Mutations in a minibinder against ribosomal protein L29

A phenylalanine stands out from a helix of 50S ribosomal protein L29 from Acetobacterium, offering an aromatic surface among charged and polar neighbours. A 69-residue minibinder meets this part of the target with two helices, and each design below mutates the running best version of that binder. Nothing here has been tested in an assay: the structures and all effects on binding are a model's predictions.

Target sequence: MNELSKLNDVELKNKLASLKEDLEDVENERSFIFKQSGMHVSSGKIVAQMEEFDAEIKKLNKSITECDEEINGRNR

Starting binder: SRAKLEKRLRNFQILLEVPKKGHGEGRQKHEDGAISDAEMEAIHDSFVISAGNTERAIAETIAALEALN

Folding the sequences together gives this model.
Amino acid sequence: MNELSKLNDVELKNKLASLKEDLEDVENERSFIFKQSGMHVSSGKIVAQMEEFDAEIKKLNKSITECDEEINGRNR
Amino acid sequence: SRAKLEKRLRNFQILLEVPKKGHGEGRQKHEDGAISDAEMEAIHDSFVISAGNTERAIAETIAALEALN
């Protein structure tokens, strides 16, 4: 089910912007933790954190792609 | 949101364990004669920077949580 179809054009554009902001925020946090860990991901707790960030980034990229496709579908 | 900031705080608190552990291991190696004074000084300097950055991030996250109250 594509829940994006329930959003009007303004809501959809705002959701896309919000998703991009969330992605940047997650990427910045991931980068900070990786750098401060000394780029050593041998700690099981840090590895788990990196895996959580990677999963969230994947979800956000998918959601951004879906929003882009919905916007393009309405405007074509 | 509060939940996002609380998770971030926990992530940074866990992160802080890494430089502390590395510093402790370096001190042990130095006591054992496995690394030089210069090598130990470099390890300590790296610890100060990494722990300091992480402690600042923790403080900023706590301040953001307090602002939500």

In the starting complex, the binder's first helix lays F12, I14, L15 and V18 across a target surface that includes F32, I33, K45 and I46. Binder N11 adds hydrogen bonds, while binder K4, K7, R8 and E17 form salt bridges. From the binder's second helix, S50, N53 and A57 meet the target around F32 and Q36.

1. F12->L puts a smaller, aliphatic side chain in the binder's first helix, where the phenylalanine rests against target E29, F32 and I33. Predicted binding is weaker, and the starting design remains the running best. The leucine reaches only target F32, and the salt bridge between binder R8 and target D25 also disappears. Hydrophobic character alone seems insufficient here, probably because it takes the breadth of the ring to cover this stretch of the target helix.

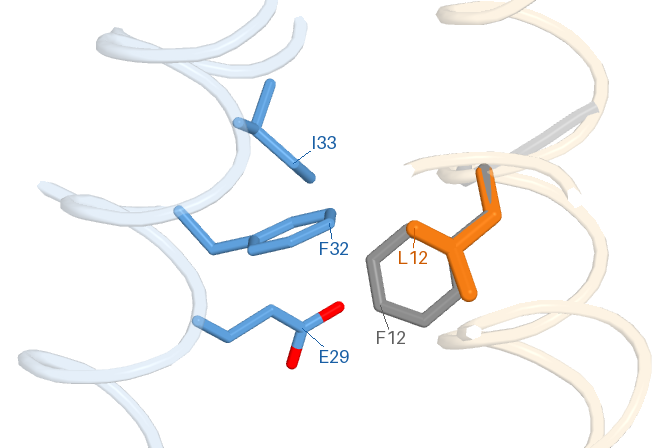
Binder F12->L beside target E29, F32 and I33, with the old side chain in gray, the new one in orange and the target residues in blue. These views use one predicted model apiece and draw its polar contacts as dashes; the description keeps to bonds found in a majority of the models.

2. L15->R introduces a long, positively charged side chain at the middle of the interface, where the leucine nestles among target F32, I33, Q36, S37 and I46. The design has far weaker predicted binding and is dropped. The model cannot place it on the target with confidence, so its contacts are unknown. A likely cause is the cost of stripping water from a charged group and fitting it into a largely nonpolar site.

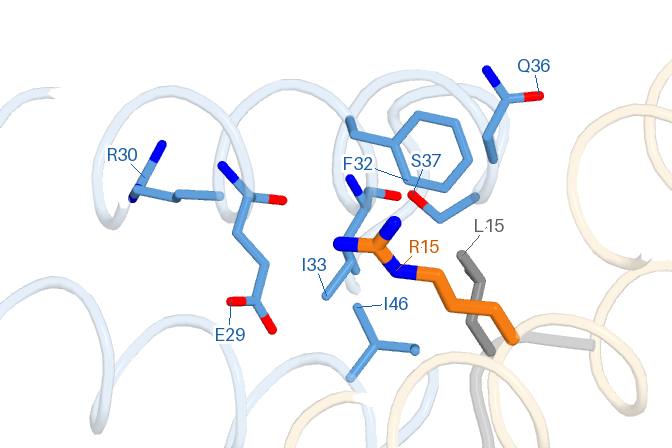
Binder L15->R, overlaid on the earlier design's pose, with target E29, R30, F32, I33, Q36, S37 and I46.

3. N11->T exchanges one small polar residue for another in the first helix. The asparagine hydrogen-bonds to target E29 and lies against target Q49, with which it also shares a hydrogen bond involving the backbone. Predicted binding is far weaker, so N11 stays. No reliable bound arrangement emerges. Threonine is shorter and branches close to the backbone, and its hydroxyl probably cannot reproduce the bonds that the amide makes to both target helices.

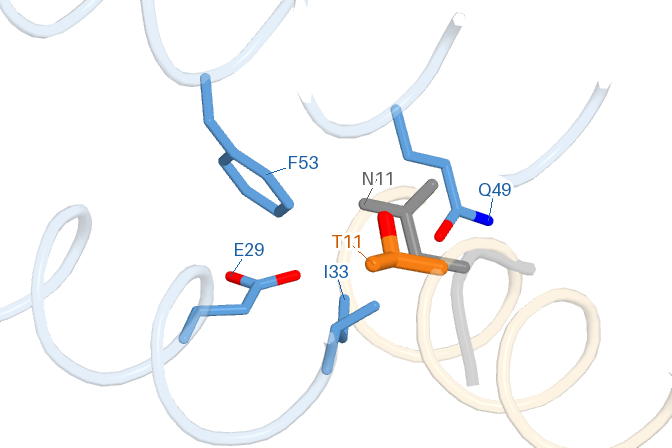
Binder N11->T, overlaid on the earlier design's pose, with target E29, I33, Q49 and F53.

4. L15->Y places an aromatic ring where the leucine touches target F32, I33, Q36, S37 and I46. The result is much weaker predicted binding than for the starting design, which is retained. The variant's position on the target is uncertain. Although tyrosine offers plenty of nonpolar surface, its long, rigid shape and terminal hydroxyl may fit poorly in a space that accommodates leucine.

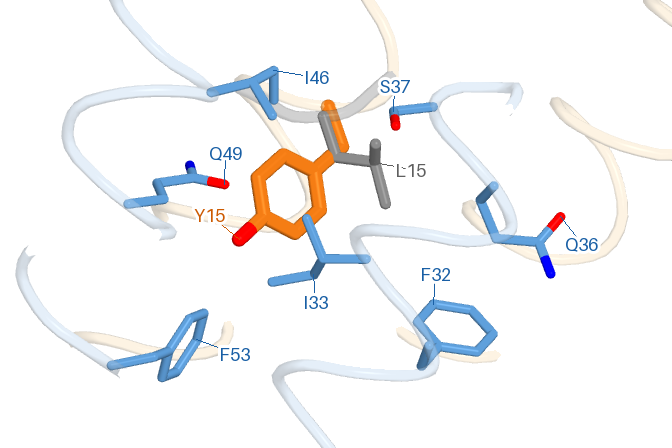
Binder L15->Y, superimposed on the earlier design's pose, with target F32, I33, Q36, S37, I46, Q49 and F53.

5. L15->Q replaces the same leucine, seated between target I33 and I46 and their neighbours, with a neutral polar residue of similar size. Predicted binding weakens sharply, and the mutation is discarded. There is no dependable complex to inspect. Since glutamine brings neither charge nor much extra bulk, the result suggests that this position needs to be nonpolar as well as the right size.

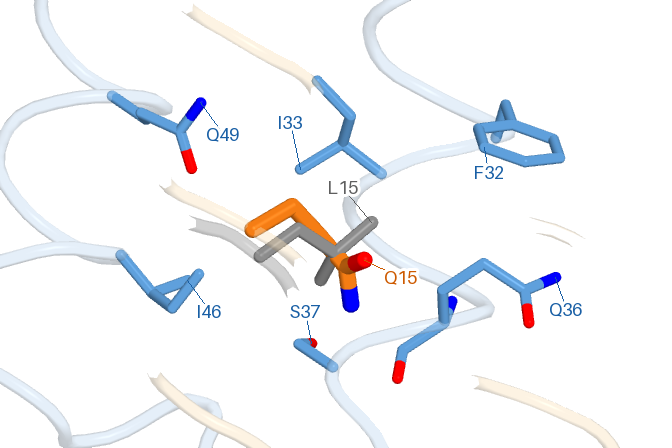
Binder L15->Q among target F32, I33, Q36, S37, I46 and Q49.

6. K20->I swaps a charged residue for a hydrophobic one further along the first helix, where the lysine has no lasting contact with the target. Predicted binding is stronger, and this design becomes the running best, so later designs carry I20. The isoleucine makes no lasting contact either, which leaves the gain unexplained by the interface. An effect on the binder's own folding is possible.

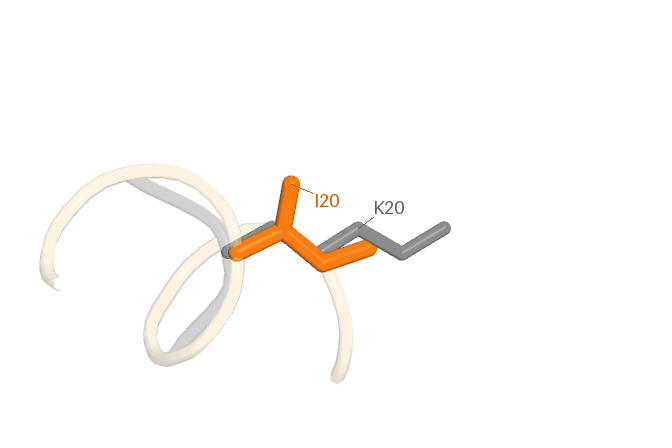
Binder K20->I, with no target residue near enough to be drawn.

7. A3->E adds a negative charge near the binder's N terminus, at an alanine that does not steadily engage the target. Compared with the new running best, predicted binding is weaker, and A3 is kept. The glutamate finds no target partner, while binder N11 no longer lies against target Q49 and binder V18 loses touch with target S37. The effect appears indirect, and the contacts do not reveal how it arises.

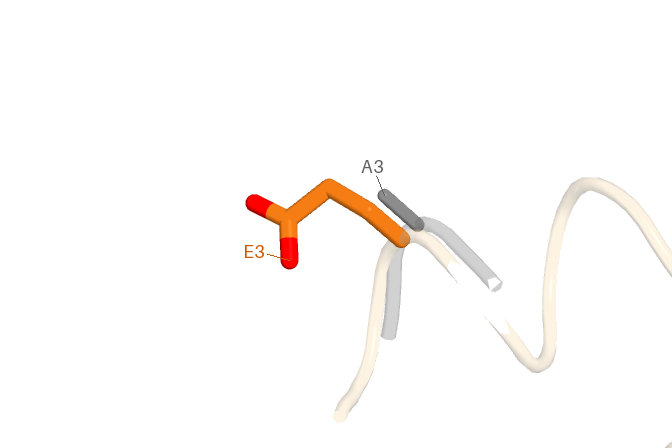
Binder A3->E, with no target residue within drawing range.

8. E31->R reverses a charge late in the first helix, at a glutamate with no regular target contact. Predicted binding is essentially unchanged, and the mutation is not carried forward. The arginine also stays clear of the target, which probably explains why either charge is tolerated.

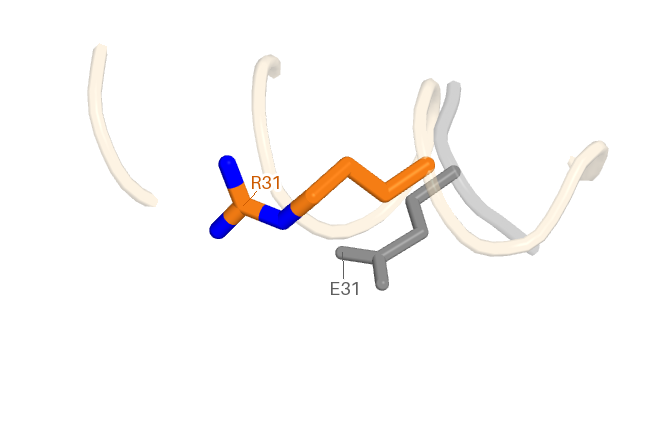
Binder E31->R, with no target residue close enough to appear.

9. T54->Y greatly enlarges a residue of the second helix that only grazes target F32 and Q36. Predicted binding is far weaker, so the threonine remains. The tyrosine does settle against both of those residues, and binder L15 and V18 gain contact with target K45. However, binder N11 loses its hydrogen bond to target E29 and all its interactions with target Q49. The ring plausibly acts as a wedge, shifting the binder so that new packing comes at the expense of more valuable polar bonds.

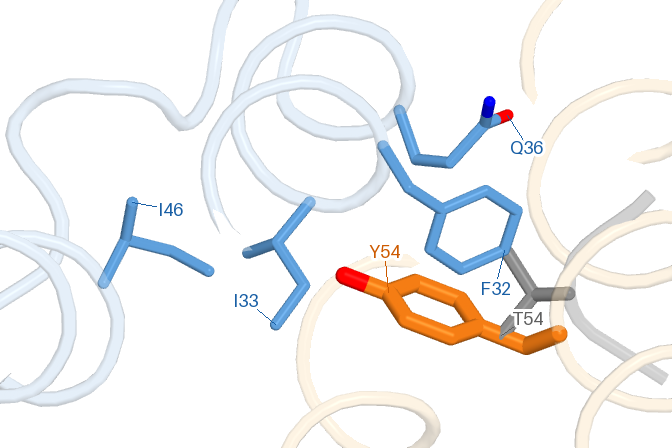
Binder T54->Y with target F32, I33, Q36 and I46.

10. A57->M lengthens a second-helix side chain whose methyl group sits against target F32. This design gives weaker predicted binding and is set aside. The methionine still touches target F32, but binder N53 loses both its packing and its hydrogen bond with target Q36, while binder S50 gains a hydrogen bond to that glutamine. Alanine may suit the position because it lets the helix approach the ring closely without displacing neighbouring contacts.

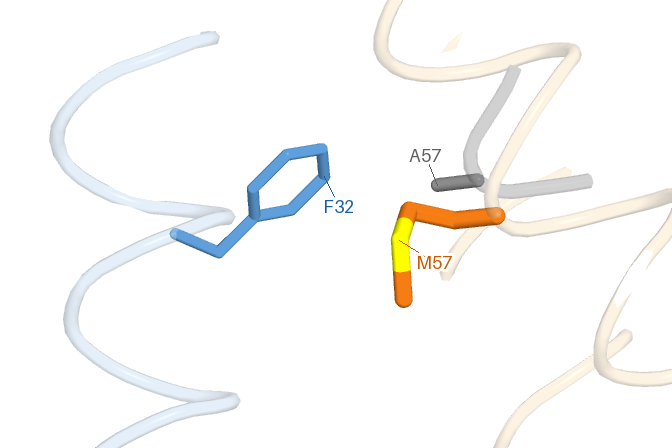
Binder A57->M next to target F32.

11. N11->F substitutes a nonpolar ring for the asparagine that bonds to target E29 and Q49. Predicted binding is much weaker, leaving the running best as it is. The model finds no convincing placement for the variant. A phenylalanine side chain cannot make the amide's hydrogen bonds, and together with the threonine result this points to a need for polar groups with a particular reach and geometry.

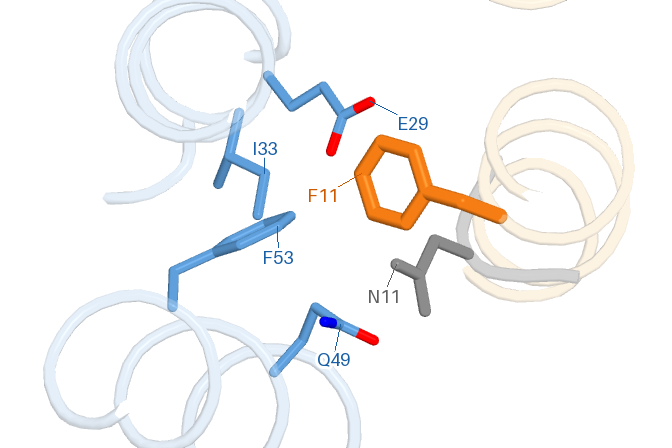
Binder N11->F with target E29, I33, Q49 and F53.

12. R8->M removes a positive charge from the first helix while keeping a long side chain. The arginine forms salt bridges with target D25 and E29 and also lies along the latter. With methionine, predicted binding is weaker, so R8 is retained. The salt bridges are gone, and the new residue only brushes target E29. This acidic patch appears to reward a complementary charge more than a nonpolar chain.

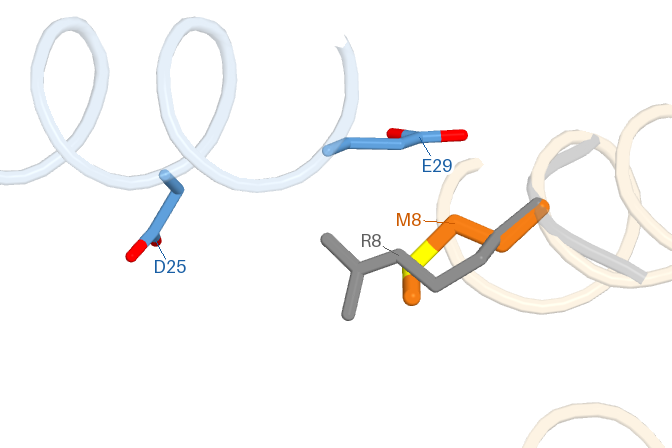
Binder R8->M opposite target D25 and E29.

13. E39->Q neutralizes a glutamate early in the second helix that has no persistent partner on the target. Predicted binding stays about level, and the running best keeps E39. The glutamine has no such partner either, consistent with a position whose charge matters little to the interface.

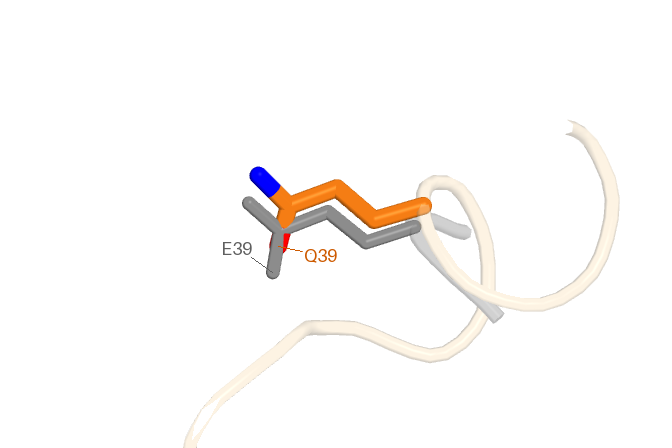
Binder E39->Q, with no target residue near enough to show.

14. I14->H puts a polar ring in place of a first-helix isoleucine that leans on target K45. Far weaker predicted binding follows, and the design is not kept. Its bound position is too uncertain for contacts to be read. Isoleucine presumably covers the hydrocarbon stem of the target lysine, a job for which histidine is both less hydrophobic and differently shaped.

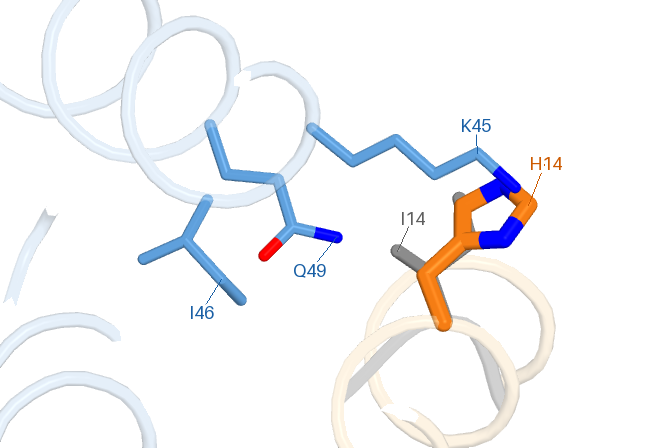
Binder I14->H with target K45, I46 and Q49.

15. N53->H alters a second-helix asparagine that contacts target F32 and Q36 and hydrogen-bonds to the latter. Predicted binding is far weaker, and N53 stays. Again the model yields no trustworthy complex. Histidine can form hydrogen bonds, but its larger ring may be unable to make this one while also fitting beside target F32.

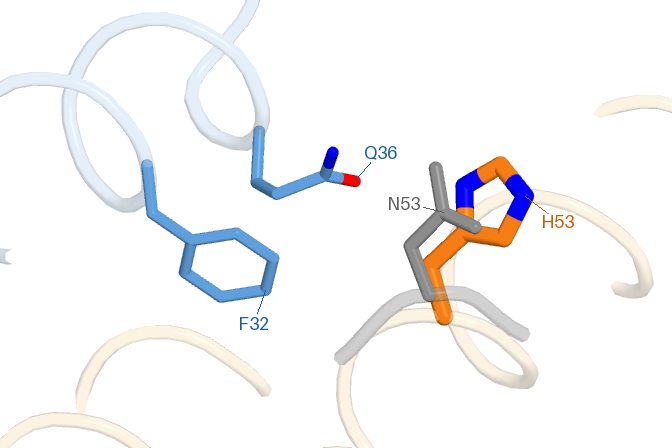
Binder N53->H beside target F32 and Q36.

16. P19->L replaces a proline that lies within the first helix and makes no steady contact with the target. Predicted binding is far stronger, and the design, carrying both I20 and L19, becomes the running best. The leucine itself only skims target Q36, S37 and H40. Elsewhere, binder V18 gains contact with target K45, and binder S50 gains packing and a hydrogen bond with target Q36. Binder R8 gives up its salt bridge to target D25, and binder N11 and L15 no longer press against target Q49 and F32, respectively. These exchanges do not obviously account for so large a gain. Proline lacks the backbone NH needed for regular helical hydrogen bonding, so its replacement probably steadies the helix that carries most of the interface.

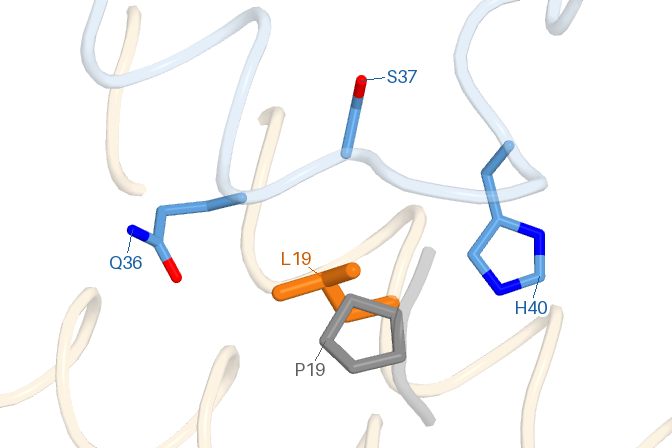
Binder P19->L with target Q36, S37 and H40.

17. S50->T adds a methyl group to a second-helix serine that sits against target Q36 and hydrogen-bonds to both its backbone and its side chain. There is no appreciable change in predicted binding, and the serine is kept. The threonine stays against target Q36 but makes neither hydrogen bond. Those bonds may contribute little overall, or the added methyl may compensate for their loss.

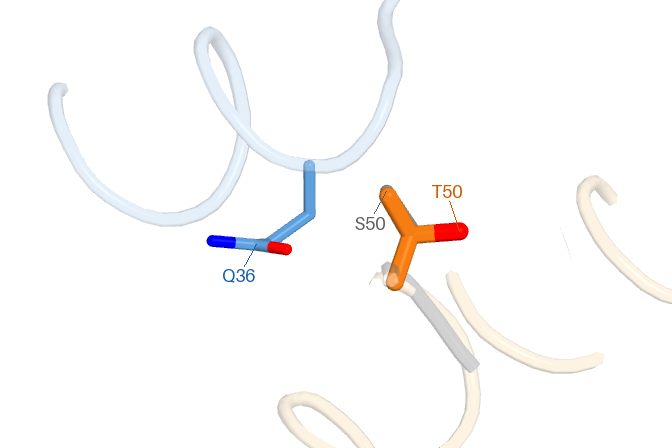
Binder S50->T next to target Q36.

18. L15->W brings the largest aromatic side chain to a position where leucine now touches target I33, Q36 and S37. Predicted binding becomes far weaker, and the mutation is rejected. The variant cannot be positioned reliably on the target. Tryptophan is largely hydrophobic, so excess bulk is the likely problem, in keeping with the tyrosine result.

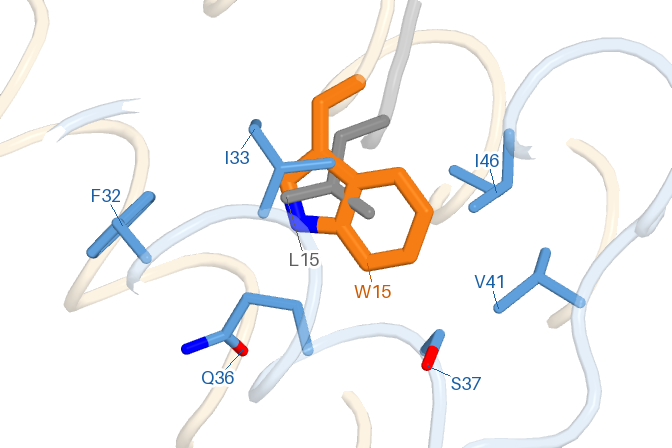
Binder L15->W among target F32, I33, Q36, S37, V41 and I46.

19. E17->D shortens a first-helix glutamate that forms a salt bridge with target K45. Predicted binding is about the same, and the running best retains E17. The aspartate keeps the charge but holds no steady contact with the target. The bridge therefore seems dispensable, as is common for ion pairs exposed to water at the rim of an interface.

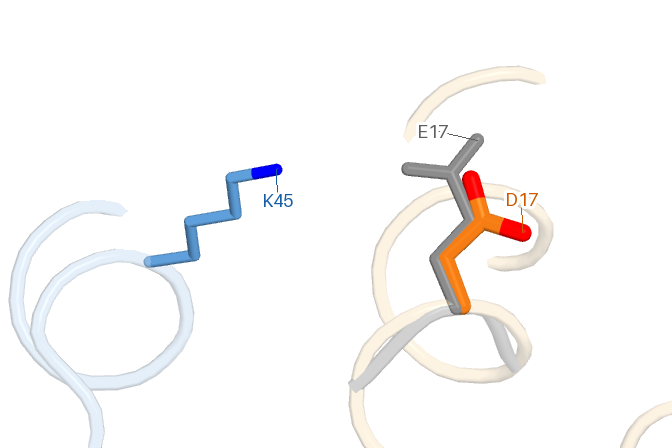
Binder E17->D with target K45.

The best design overall is design 16, which differs from the start by P19->L + K20->I. Its predicted binding is far stronger than that of the starting design, and its interface is modelled with confidence.

Final binder: SRAKLEKRLRNFQILLEVLIKGHGEGRQKHEDGAISDAEMEAIHDSFVISAGNTERAIAETIAALEALN

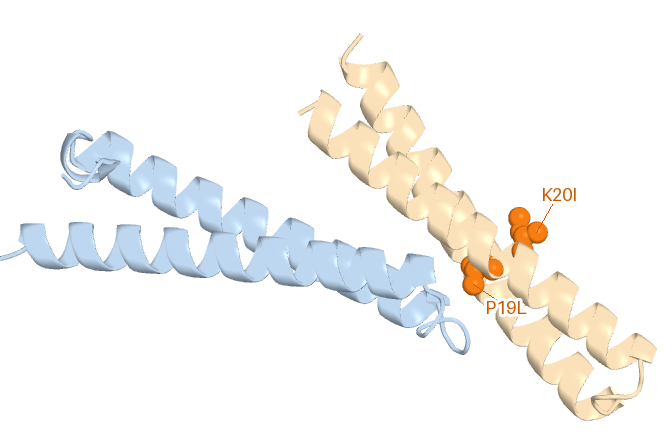
The whole final complex, with the target in pale blue, the binder in pale orange and the side chains changed by P19->L + K20->I as orange spheres.

The predictions favor a binder whose first helix presents a closely fitted nonpolar face. This means an aromatic ring at binder position 12 across target E29, F32 and I33, an aliphatic residue at 14 against target K45, and leucine at 15 against target I33, Q36 and S37. In the final model, binder V18 extends this face to target H40, K45 and I46, and binder I43 meets target M39, though neither binder position is varied. The favored polar residues are binder N11, bonding to target E29 and Q49, binder N53, bonding to target Q36, and a positive charge at binder position 8, facing target E29. Binder positions 17 and 50 tolerate conservative changes, and 31 and 39 tolerate the charge changes tried.

The predictions disfavor charged, polar or aromatic replacements for binder L15, histidine at binder positions 14 and 53, threonine or phenylalanine at 11, glutamate at 3, and added bulk at 54 and 57, where the second helix passes target F32. They favor leucine over proline at binder position 19 and isoleucine over lysine at 20, although neither has much direct contact. For this target, the best predicted binding comes from preserving the fitted contact residues and keeping proline out of the helix that presents them.